Designing a minibinder for a lipoyl-binding domain

We start with a helical minibinder of 90 residues that rests mainly through its first and third helices on its target, a lipoyl-binding domain-containing protein from Lactobacillales.

The starting design: DLEEFLEEFRFQYERGQRIVRRNLRNFLSPRTLRDVLRQREEIYERGVREFYRLAEEVRDLSPQERRRRYRQHMWQARREMRRVVRRALQ

The target: MQKEVLFPKLSEKIENGVVISLRKEIGEEIHKGEVLYEVETDKAVHEIESTDCGTVLEFKVEEGDTVTVGDVIGTIDEDGVDKNGCKN

The site is a stretch of strands and loops rich in glutamate. From the binder's helix 1, Arg15 pairs with target Glu28, and Ile19 lies alongside. From helix 3, Arg78, Arg79, Arg82 and Arg86 gather around target Glu62 and Glu63, while Trp75 covers target Ile20, Glu63 and Gly64, and Val85 meets target Ile26.

All structures and binding effects here are computed, and none has been tested experimentally. Each replacement is made in, and compared with, the best design so far, which we call the working design.

Take G16H, in helix 1, where the glycine only grazes target Glu25. This design is a poorer predicted binder. It cannot be placed reliably on the target, perhaps because a histidine ring needs more room than this spot offers.

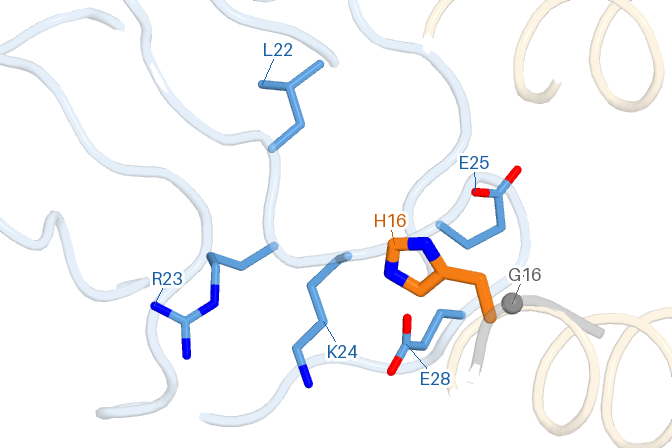
G16H near target Leu22, Arg23, Lys24, Glu25 and Glu28, with the old residue gray, the new one orange and the target's residues blue. Only one of the repeated predictions is pictured each time, with dashes for its possible hydrogen bonds; the text follows the consensus of the predictions, so the two can differ.

In helix 3, R86L removes a salt bridge to target Glu62. Predicted binding is about unchanged, so we keep the arginine. The leucine brushes target Ile26 and Leu57, and binder Arg83 takes up a bridge to Glu62, which may make up for the loss.

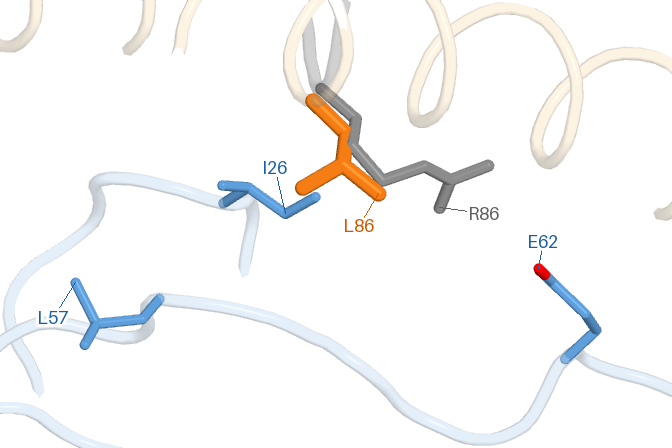
R86L with target Ile26, Leu57 and Glu62.

R15Y replaces an arginine that pairs with target Glu28 but also sits near the positive charge of target Lys24. The replacement is predicted to be harmless, though with no gain it is not kept. Tyrosine lies against target Glu25 and Glu28 and hydrogen bonds to the latter, apparently a fair trade for the salt bridge.

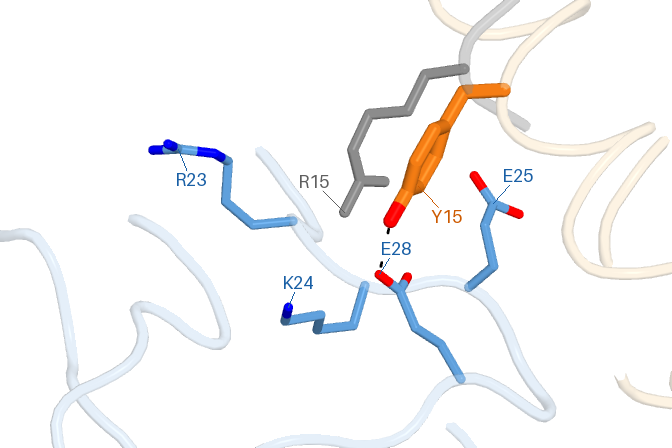
R15Y with target Arg23, Lys24, Glu25 and Glu28.

Now consider R78M. This arginine hydrogen bonds to the backbone of target Leu22 and lies against target Glu63, forming a salt bridge. The result is a far poorer predicted binder, with no dependable placement. Methionine is long and flexible too, so the missing charge and hydrogen bond donors are the likely cause.

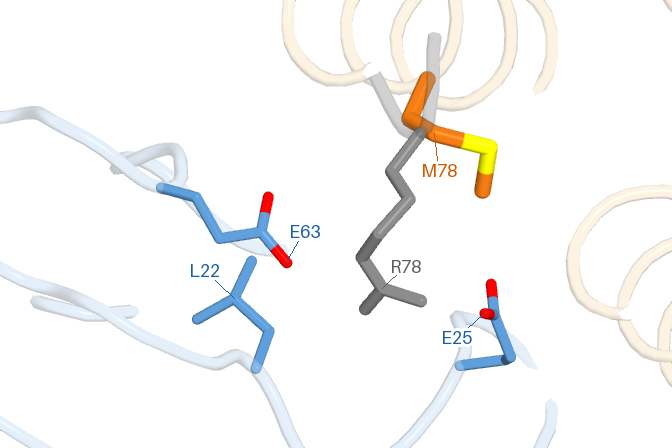
R78M with target Leu22, Glu25 and Glu63.

Earlier in helix 3, Q64A shortens a glutamine that has no lasting contact with the target. This is predicted to be harmless, and the working design stays as it is. Alanine makes no steady contact either, as suits a position outside the interface.

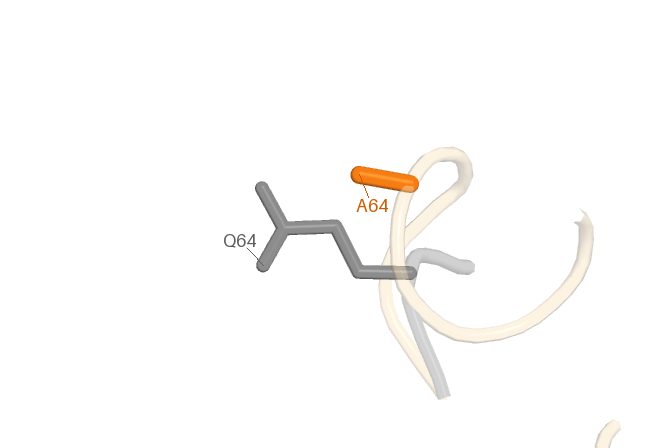
Q64A, with no target residue near enough to draw.

R83E reverses a charge on helix 3, at an arginine with no regular target partner in the working design. We get a better predicted binder, and Glu83 is carried forward. The glutamate finds no partner either, so contacts do not explain the gain. It might steady the helix by offsetting the surrounding arginines.

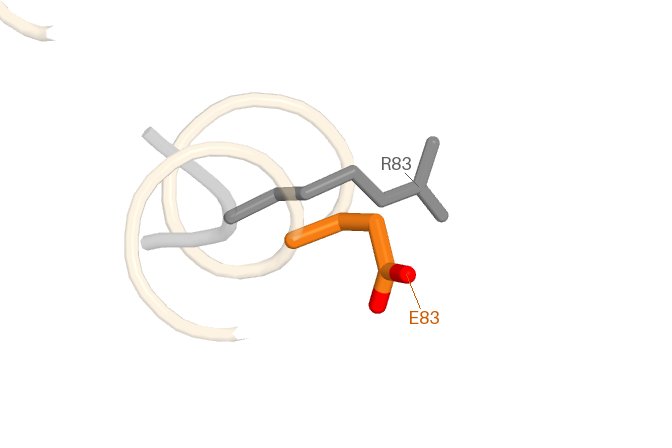
R83E, with no target residue near enough to draw.

Back in helix 1, I19M changes the isoleucine that rests on target Glu25 and Glu28. The replacement is predicted to be very harmful. The binder's position becomes uncertain, which suggests that flexible methionine cannot reproduce the fit of a branched side chain, although both are hydrophobic.

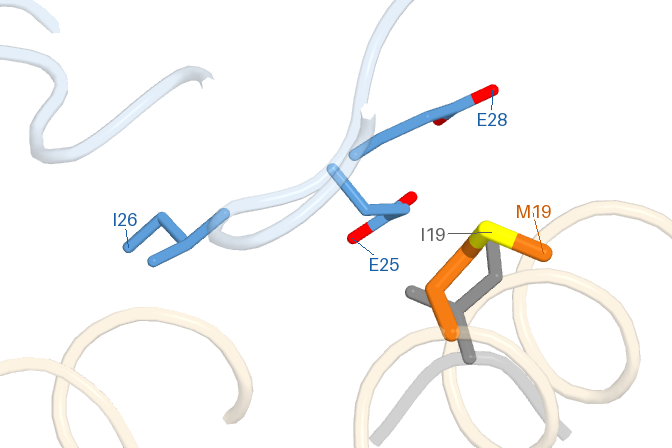
I19M with target Glu25, Ile26 and Glu28.

R78I puts a branched hydrocarbon in place of the arginine that links the target's Leu22 backbone and Glu63. This design is a much poorer predicted binder, and no convincing complex emerges. Like methionine, isoleucine cannot make those polar bonds, which probably accounts for the loss.

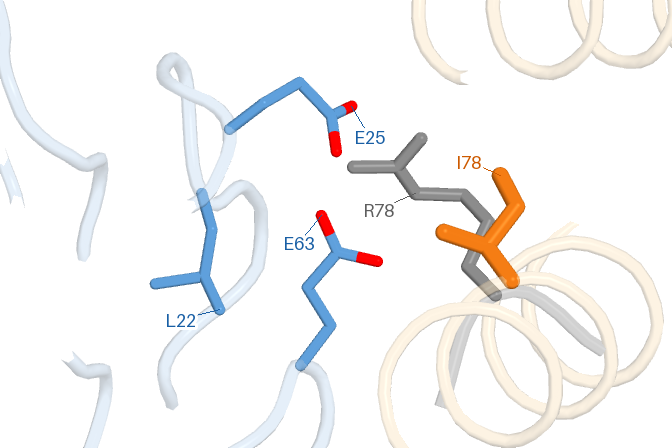
R78I laid onto the earlier design's pose, with target Leu22, Glu25 and Glu63.

With R86F, an aromatic ring replaces the arginine paired with target Glu62. That is predicted to be harmful. The ring settles on target Glu58 instead. Why was leucine tolerated here? Binder Arg83 could then take over the bridge, and Glu83 cannot. That is plausible, but both the side chain and the background differ between the two designs.

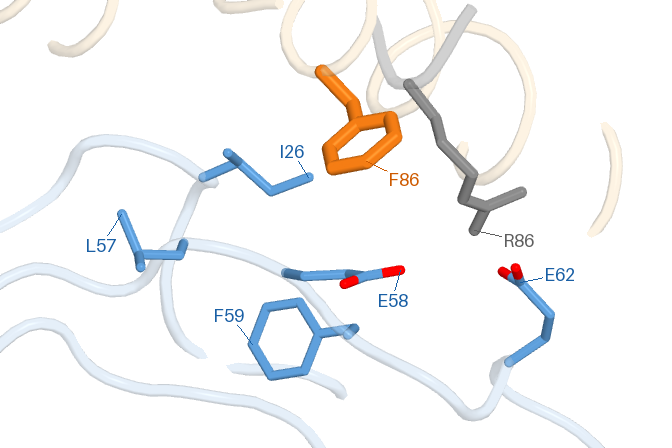
R86F with target Ile26, Leu57, Glu58, Phe59 and Glu62.

I19A trims the isoleucine lying across target Glu25 and Glu28 to a methyl group. A far poorer predicted binder results, without a well-defined position on the target. Taken with methionine, this suggests that both the bulk and the shape of isoleucine matter.

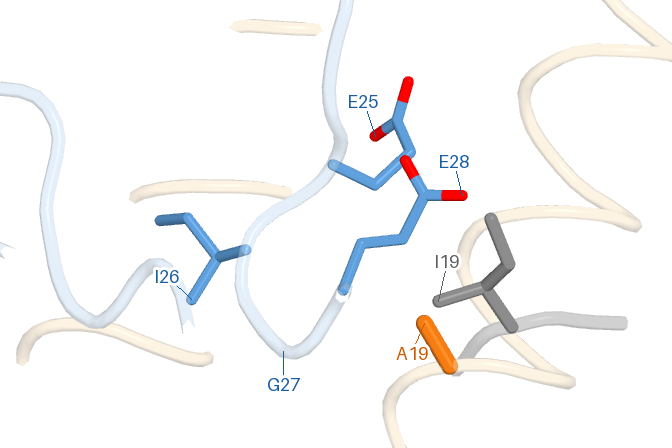
I19A with target Glu25, Ile26, Gly27 and Glu28.

R15Q puts a neutral amide where arginine bridges to target Glu28, close to target Lys24. It is predicted to be strongly harmful, and the modeled complex becomes unreliable. Since tyrosine was tolerated, charge alone is an unlikely explanation. Glutamine may lack the reach or the surface to hold Glu28.

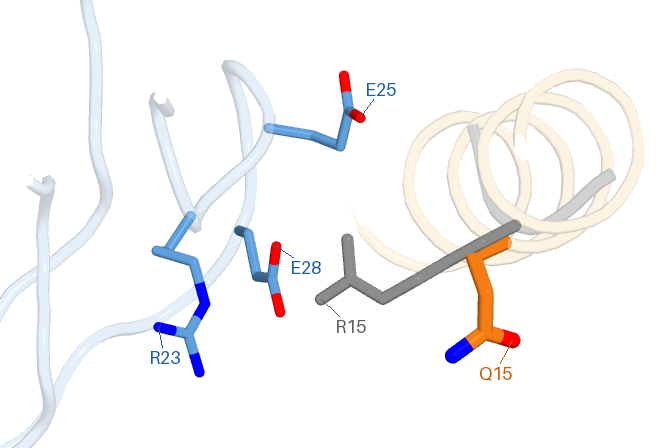
R15Q with target Arg23, Glu25 and Glu28.

Further along helix 1, N23G removes a side chain that sits against target Gly27 and hydrogen bonds to its backbone. This is a better predicted binder and becomes the working design. Gly23 hardly meets Gly27, but binder Leu24 now rests there, and binder Arg78 gains a salt bridge to target Glu25. Binder Trp75 gives up its hydrogen bond to the backbone of target Ile20. Removing the side chain seems to let the binder settle into a more favorable position.

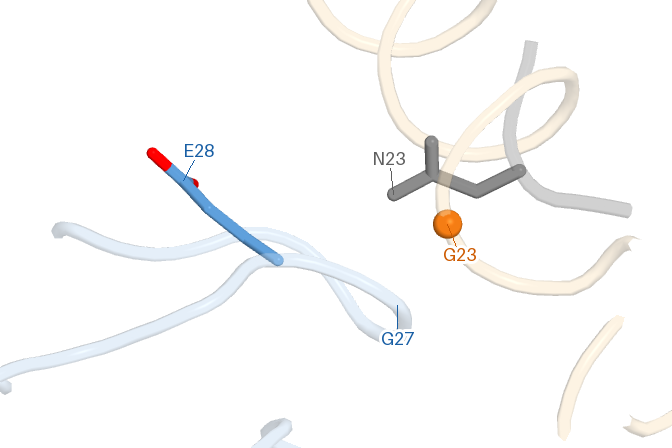
N23G with target Gly27 and Glu28.

R78H changes an arginine that now holds target Glu25 as well as Glu63 and the Leu22 backbone. The replacement is predicted to be very harmful. Histidine only skims Glu63. It is polar, but probably too short and too seldom charged to tie these groups together.

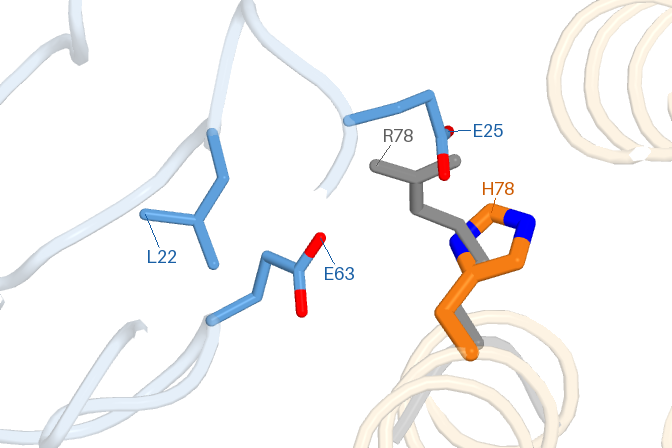
R78H with target Leu22, Glu25 and Glu63.

R40A takes us to helix 2, where the arginine forms a salt bridge with target Glu25. Here we get a much poorer predicted binder. Alanine has no lasting target contact, binder Trp75 leaves target Ile20, and binder Arg15 is no longer close to target Lys24. These wider shifts suggest that the bridge helps orient the whole binder.

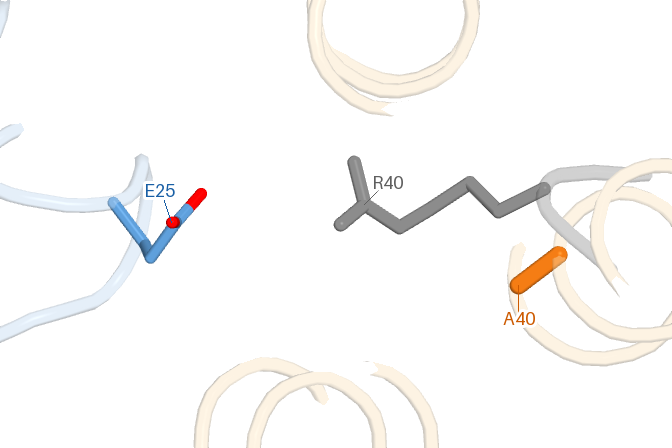
R40A with target Glu25.

In N26R, a helix 1 asparagine with no consistent target contact becomes arginine. The replacement is predicted to be helpful, and we keep it. The arginine just reaches Asp79 and Gly80 in a target loop. The contact is faint, so attraction to the acidic aspartate is a likelier reason than packing.

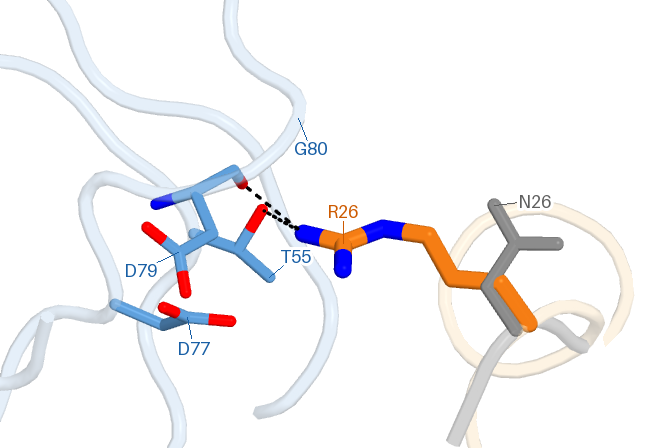
N26R with target Thr55, Asp77, Asp79 and Gly80.

R26Y exchanges that arginine, with its light touch on target Asp79 and Gly80, for tyrosine. The design is a poorer predicted binder, so Arg26 stays. Tyrosine, like the original asparagine, is neutral and makes no steady contact, which fits a role for positive charge here.

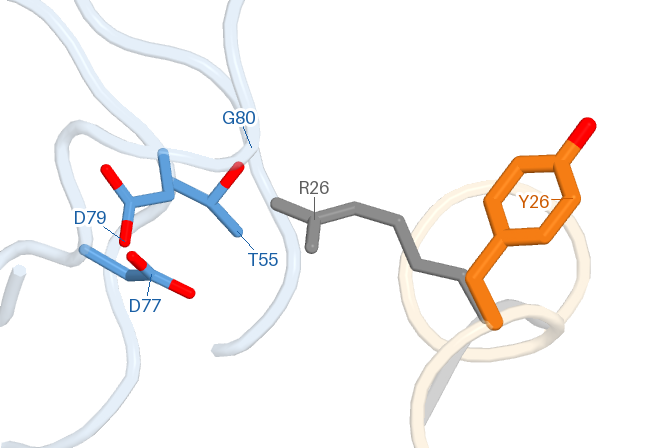
R26Y with target Thr55, Asp77, Asp79 and Gly80.

Next door, F27Y adds a hydroxyl to a ring that leans on target Leu57. This is predicted to be helpful and joins the working design. The ring stays on Leu57 while the hydroxyl hydrogen bonds to target Asp77, so the gain probably comes from adding a polar bond without giving up packing.

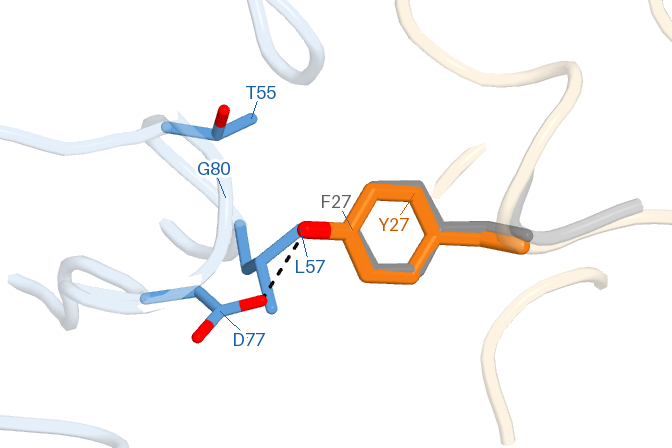
F27Y with target Thr55, Leu57, Asp77 and Gly80.

The best design overall carries N23G/N26R/F27Y/R83E. It is a far better predicted binder than the starting design, and its interface is modeled with confidence.

Its sequence: DLEEFLEEFRFQYERGQRIVRRGLRRYLSPRTLRDVLRQREEIYERGVREFYRLAEEVRDLSPQERRRRYRQHMWQARREMREVVRRALQ

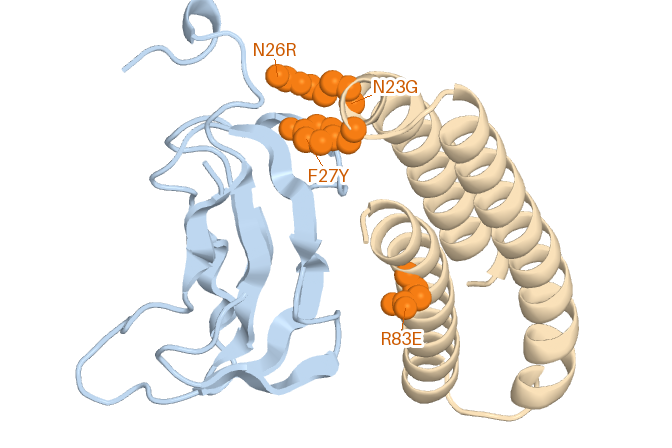
The whole final complex, with the target pale blue, the binder pale orange and the side chains that differ from the start as orange spheres.

So what does this target want? The predictions favor arginines facing its glutamates: binder Arg78 between target Glu25, Glu63 and the Leu22 backbone, Arg40 at Glu25, and Arg86 at Glu62. Binder Trp75, Arg79, Arg82 and Val85 complete the helix 3 surface, though none was varied.

On the binder's helix 1, they favor a long hydrogen bonding side chain at 15, either arginine or tyrosine, with isoleucine at 19, glycine at 23, arginine at 26, and tyrosine at 27 to meet target Leu57 and Asp77. Outside the contact surface, glutamate is preferred to arginine at binder position 83.

They argue against histidine at binder position 16, glutamine at 15, methionine or alanine at 19, tyrosine at 26 and phenylalanine at 86, and strongly against giving up the long, charged side chains at 40 and 78.